The target is the TIGR03067 domain-containing protein from Rhodanobacter.

Target sequence: MPHTHDTFAADASARDLAALQGTWEQVDFEENGVANPPDIHGAPGAITVIRGQHFEVRTIEGGLLLEGSFEIDASATPKAITWTDSMGSDAGKPLPAIYTLDGDRFVFIASDEGMPRPQVFRTTQGQTMRSFVRK

Starting minibinder sequence: ETEMEKALKPLYRKIYELLRAYWEIKRNPEAEDREEMLEELREKFRDAKEFLDYIAEEGIIPPSLAKKVYERHMKEVEEEFV

Backbone model:
Amino acid sequence: MPHTHDTFAADASARDLAALQGTWEQVDFEENGVANPPDIHGAPGAITVIRGQHFEVRTIEGGLLLEGSFEIDASATPKAITWTDSMGSDAGKPLPAIYTLDGDRFVFIASDEGMPRPQVFRTTQGQTMRSFVRK
Amino acid sequence: ETEMEKALKPLYRKIYELLRAYWEIKRNPEAEDREEMLEELREKFRDAKEFLDYIAEEGIIPPSLAKKVYERHMKEVEEEFV
Repeated sequence: MPHTHDTFAADASARDLAALQGTWEQVDFEENGVANPPDIHGAPGAITVIRGQHFEVRTIEGGLLLEGSFEIDASATPKAITWTDSMGSDAGKPLPAIYTLDGDRFVFIASDEGMPRPQVFRTTQGQTMRSFVRK
Repeated sequence: ETEMEKALKPLYRKIYELLRAYWEIKRNPEAEDREEMLEELREKFRDAKEFLDYIAEEGIIPPSLAKKVYERHMKEVEEEFV
């Protein structure tokens, strides 16, 4: 007999992980309920590269701004992603998030460490949302 | 629009001006007017920090949010140039 839930969850997550691979440009940013806040890590032209379960954010000159890892669960509703930075003030801390991935568009909204995983794509206190298009 | 969101907008505008000054210095390491650029950056830092402290002290935003905003957007600038 086929293994049901675990097999479906793994298949869905594997498909989304494959679709996440590549290079992404941030096109929108919202924090604490406010659109377009300042973003030291989103310097103009900054590029996010996803390879495996690793991400790097760099300036167009190649300067590293941020890096880390992530895990997804595409069987969750909403689909879940958890970010763990390897550097900076949040290094080593899991940041619970949700995402959408639709061809060339990727959006996530994350809560600060220790806060509940978001349920909707609109920030309130302690939440950050970023939108990307595939390059 | 909440009281917090109303206060965060002018705060973020001040932080934006601070980060513009910060990146101007970083992109021009041999500027002849570097001392003047640093003084402008420090003025913008004080302006943003005083406003942040004010809205936290008045209870318009929680202290924990104020700490997170400072750490995420201002701390690195302060440590490098202020």

All structures and binding effects described here are computed predictions, not measurements.

The first mutant, E5K + I15L, reduces predicted target engagement relative to the starting design. Both positions lie on the binder's first helix. E5 rests against target G33 and V34, whereas lysine only grazes G33; leucine keeps the contact of I15 with target P38. Binder R72 also loses its salt bridge to target E31. Neither mutation can be blamed separately, and the starting design stays the current lead.

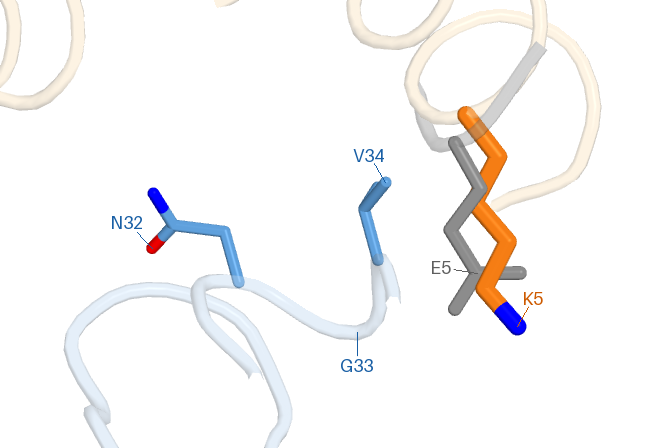
E5K near target N32, G33 and V34, with the old side chain in gray, the new one in orange and target residues in blue. In every panel, a dashed line is a polar contact in that particular model; only those that persist from model to model count as bonds in the text.

With L65Y + H73D in place, the binder is predicted to fall far short of the current lead. On the third helix, binder L65 touches target Q125, and H73 hydrogen-bonds to target E31 and the P38 backbone. The mutant cannot be placed reliably. Aspartate may repel E31, though the bulkier tyrosine could also interfere.

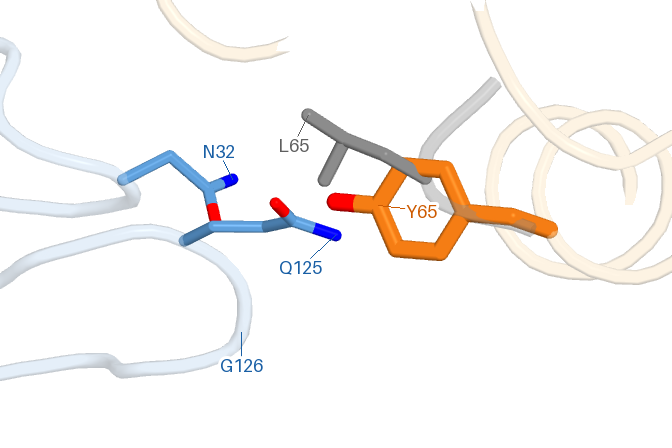
L65Y beside target N32, Q125 and G126.

With L8I + P62M + L65V introduced, modelled affinity falls sharply. In the current lead, L8 lies against target V34, while binder L65 and the loop residue P62 meet target Q125. No dependable binding mode remains. All the replacements are nonpolar, which suggests that shape or backbone preference matters at one or more of these sites.

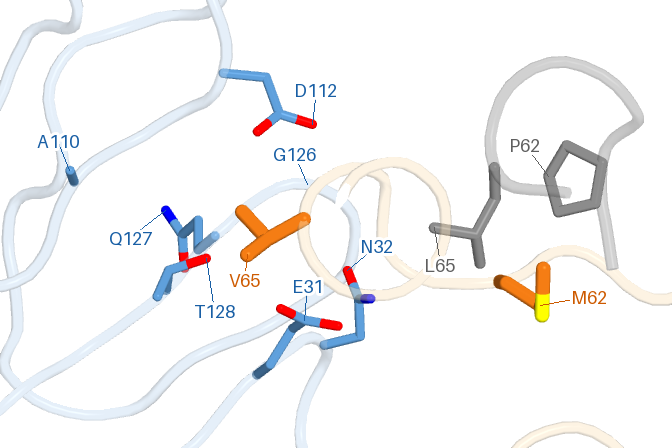
L65V and P62M overlaid on the earlier design's pose, near target E31, N32, D112 and T128.

L8S alone greatly reduces predicted engagement. Leucine covers target V34, and with serine the binder has no well-defined position on the target. A small polar side chain probably cannot replace this hydrophobic contact.

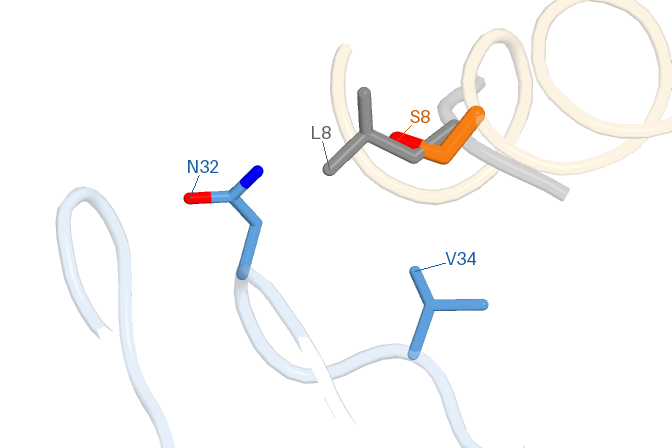
L8S next to target N32 and V34.

Carrying Y12F + E80Q, the binder is expected to underperform the current lead by a wide margin. Y12 hydrogen-bonds to target E31 and N32 and lies against V34, P37 and P38, while binder E80 has no lasting contact. The mutant's placement is uncertain. Loss of the tyrosine hydroxyl is the likelier cause, but it is not tested alone.

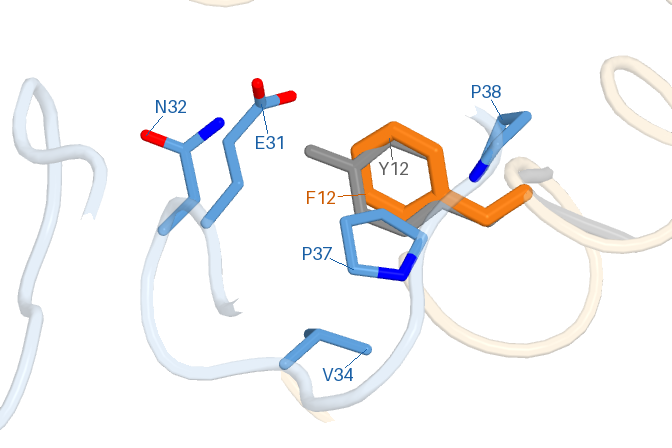
Y12F superimposed on the earlier design's pose, among target E31, N32, V34, P37 and P38.

With H73K introduced, predicted affinity rises, and this mutant becomes the current lead. Lysine turns the hydrogen bond to target E31 into a salt bridge, keeps the bond to the target P38 backbone and also rests against that proline. Binder Y12 gains packing against E31, while binder R72 gives up its bridge to it. A flexible, positively charged side chain appears to serve the carboxylate and the backbone carbonyl better than histidine does.

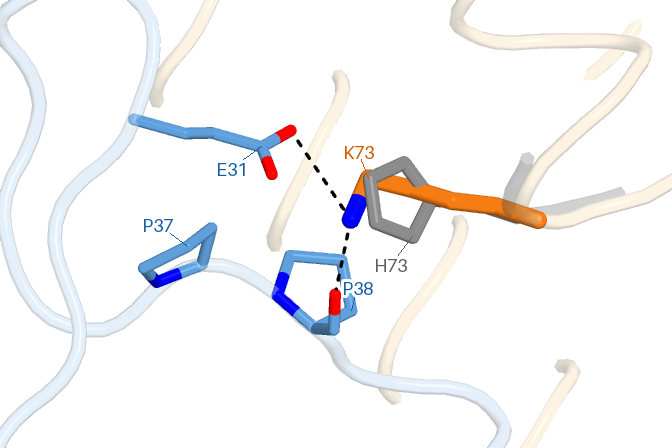
H73K with target E31, P37 and P38.

L65M leaves predicted engagement comparable to that of the current lead. The leucine only brushes target N32, whereas methionine contacts both N32 and Q125, and binder L8 now reaches N32 too. However, Y12 loses its packing against target E31, and binder W23 loses the target's own L65. These changes may cancel out, and the mutant is not kept.

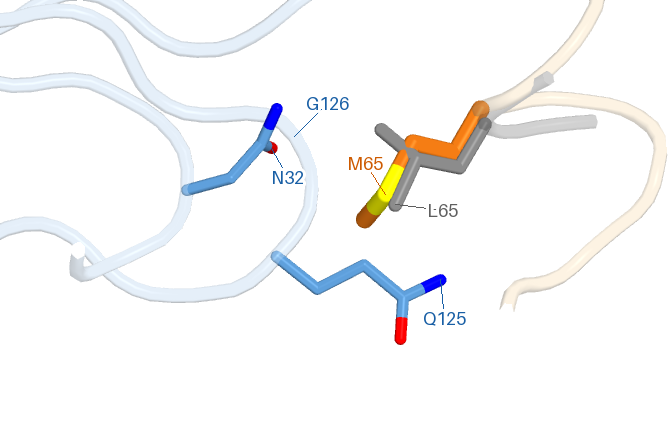
L65M alongside target N32, Q125 and G126.

With E5A + L8S + R72H in place, the modelled binder underperforms the current lead. Positions 5 and 8 both release target V34. The salt bridges from R72 to target D90 and D112 give way to glancing histidine contacts with E31, I40 and D112. The binder shifts, bringing W23 onto target I40, G42 and P44 but separating Y12 from target E31 and M4 from target Q125. The new packing apparently does not cover the losses.

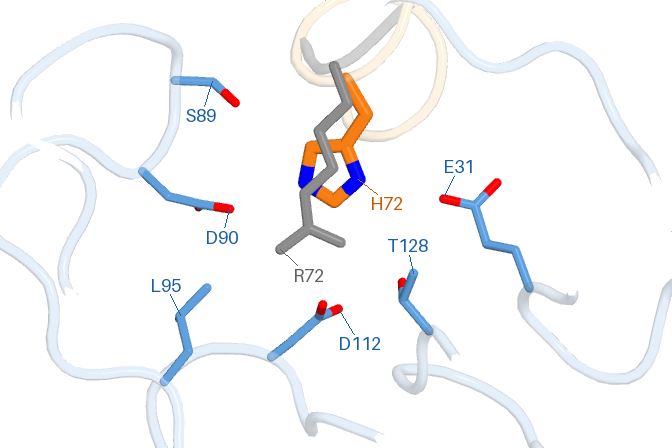
R72H amid target E31, S89, D90 and D112.

With Y16I + L19F + P62G introduced, computed affinity drops steeply. In the current lead, Y16 skims target P38, L19 sits against P38, D39 and I40, and binder P62 meets target Q125. The mutant yields no trustworthy pose. Phenylalanine might crowd the target loop, or glycine might loosen the binder's own, but the effects cannot be separated.

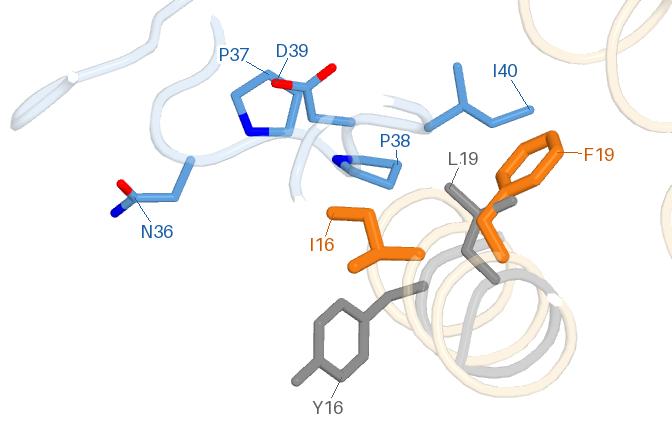
L19F and Y16I laid over the earlier design's pose, along target N36 to I40.

S64H + R72H strongly reduces predicted engagement. Position 64 makes no persistent contact with either side chain. At 72, the salt bridges to target D90 and D112 shrink to a hydrogen bond with D90, and binder W23 loses target L65. Histidine, shorter and mostly neutral, probably suits this acidic pair poorly. The contacts do not explain why this mutant fares worse than the previous one containing R72H.

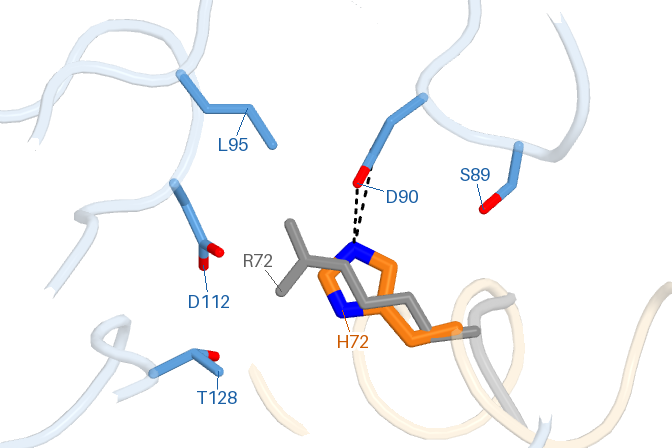
R72H facing target S89, D90, L95, D112 and T128.

With M4V + L8Y + Y12R in place, the binder is predicted to trail far behind the current lead. Position 4 loses target Q125, and position 8 leaves target V34 for faint contact with P37 and P38. Arginine at 12 retains only P38, dropping the hydrogen bonds to target E31 and N32. The binder moves, and its E5, W23 and P62 lose contacts while Y16 settles onto P38. This fits a role for L8 and Y12 in positioning the first helix.

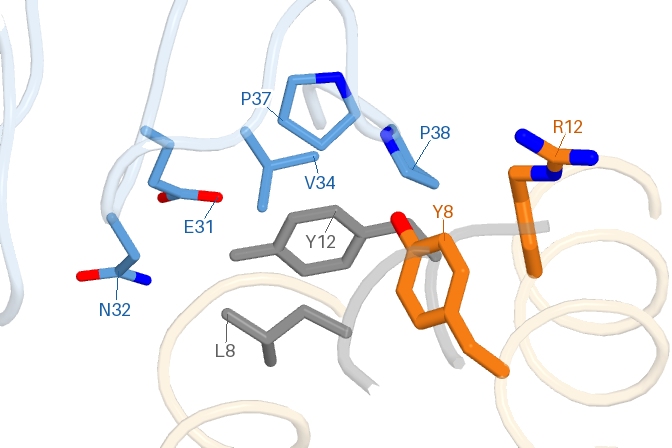
Y12R and L8Y near target E31, N32, V34, P37 and P38.

With E5Q + A21L + K73H introduced, expected affinity falls. Glutamine preserves the contact with target V34, and position 21 has no steady partner on the target before or after. Histidine keeps target P38 and adds F29, but trades the E31 salt bridge for a hydrogen bond, while binder Y12 loses its packing against E31. Since H73K helps alone, reversing it is the probable cause.

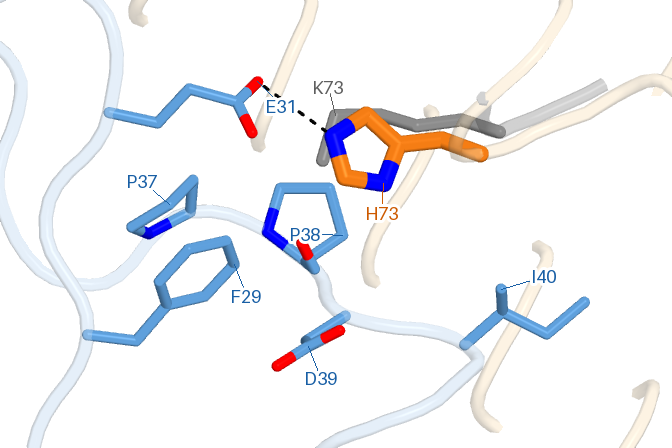
K73H surrounded by target F29, E31, P38 and I40.

L8F + P62F lowers modelled engagement far below that of the current lead. The original side chains contact target V34 and Q125, respectively, and the mutant finds no reliable docking position. Aromatic rings may be too bulky at either site, and losing proline may also alter the binder's loop.

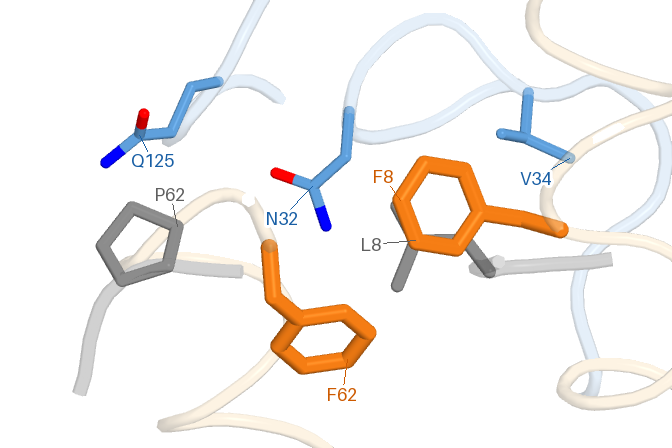
L8F and P62F mapped onto the earlier design's pose, beside target N32, V34 and Q125.

Bearing I15M + R27V, the binder is predicted to do much worse than the current lead. I15 lies against target P38, and R27, farther along the first helix, against target P44. The mutant's pose is too uncertain to show which replacement is responsible.

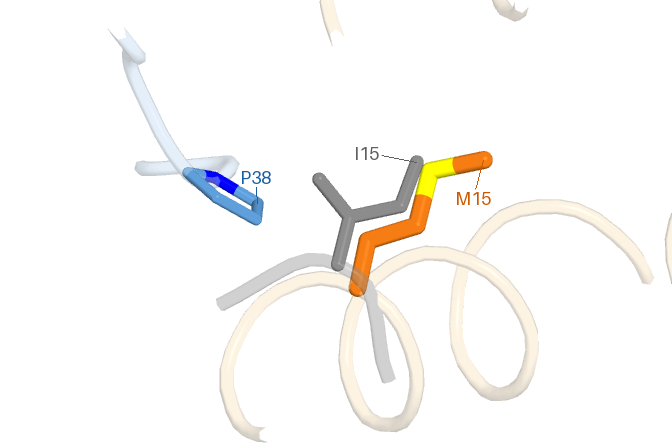
I15M next to target P38.

With E5Q + A21L + L65M introduced, predicted affinity rises, and all three mutations pass into the current lead. Glutamine keeps target V34 and adds a hydrogen bond to the G33 backbone, which its amide can donate and charged glutamate cannot. Methionine replaces a light touch on target N32 with packing against N32 and Q125, while L21 forms no stable contact. Binder E71 gains target S89, and Y12 loses its packing against target E31. L65M alone is neutral, so the gain seems to need at least one of its companions.

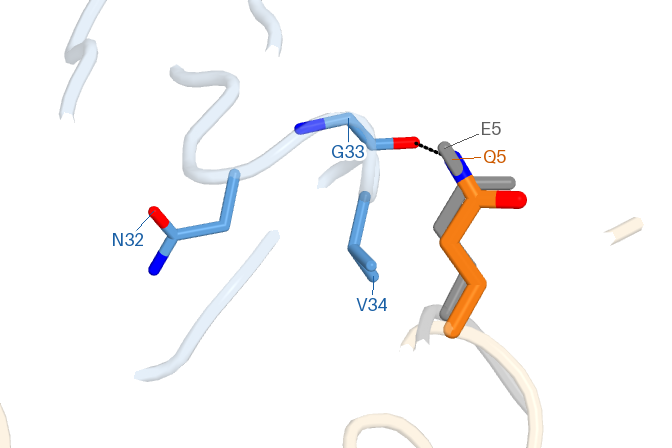
E5Q beside target N32, G33 and V34.

Q5I + K75L improves predicted engagement, and the pair is carried forward. Isoleucine stays on target V34 but gives up the G33 hydrogen bond, so that bond appears dispensable. Position 75 has no sustained target contact as either lysine or leucine. A nonpolar partner may suit V34, or L75 may act indirectly; the contacts do not settle it.

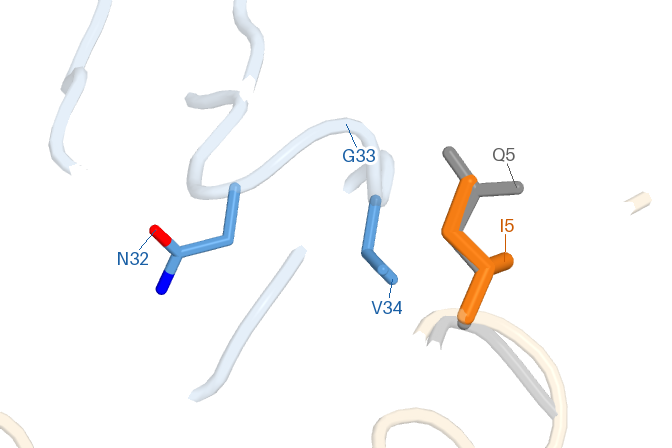
Q5I with target N32, G33 and V34.

With I5L + K73R in place, the binder is expected to perform far below the current lead. I5 contacts target V34, and K73 links target E31 to the P38 backbone. Although both mutations are conservative, no convincing complex emerges. The larger guanidinium group may not fit where lysine does, or the branching at position 5 may matter.

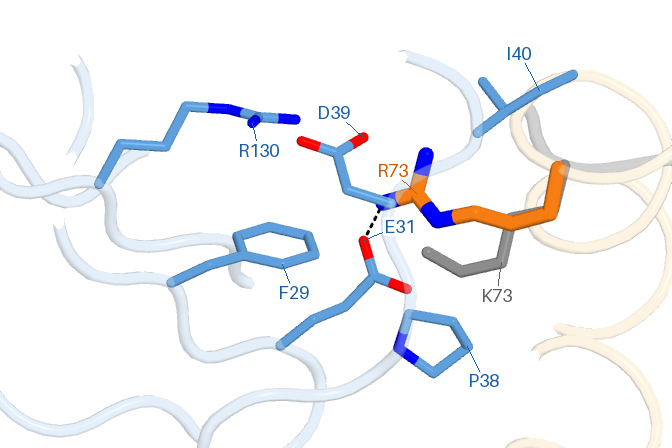
K73R among target F29, E31, P38, I40 and R130.

The best design overall carries E5I + A21L + L65M + H73K + K75L relative to the start. It is predicted to bind far better than the starting design, and its interface is modelled with confidence.

Final sequence: ETEMIKALKPLYRKIYELLRLYWEIKRNPEAEDREEMLEELREKFRDAKEFLDYIAEEGIIPPSMAKKVYERKMLEVEEEFV

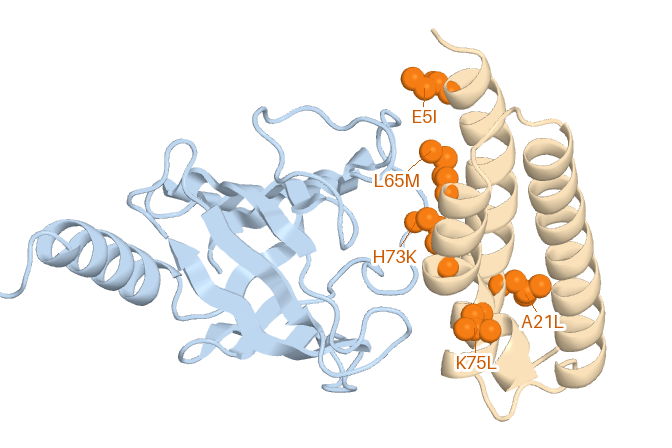
The whole final complex, with the target in pale blue, the binder in pale orange and side chains that differ from the start as orange spheres.

The predictions favor a largely hydrophobic first helix along the target's loop from N32 to I40. Binder I5 and L8 cover V34, I15 and L19 meet P38, and L19 and Y22 lie against I40, whose backbone hydrogen-bonds to binder W23. Position 12 appears to want tyrosine, which combines ring packing with hydrogen bonds to target E31 and N32.

On the third helix, they favor long, positively charged side chains facing the target's acids: K68 at D90, R72 at D90 and D112, and K73 at E31. Lysine at 73 is the only improvement isolated by a single mutation. Binder P62 and M65 add contact with target Q125, while L21 and L75 have no demonstrated role of their own.

The clearest thing to avoid is serine at position 8. Evidence from combined mutations also argues against aromatic residues at 8, replacing Y12 or P62, histidine at 72, and aspartate or arginine at 73.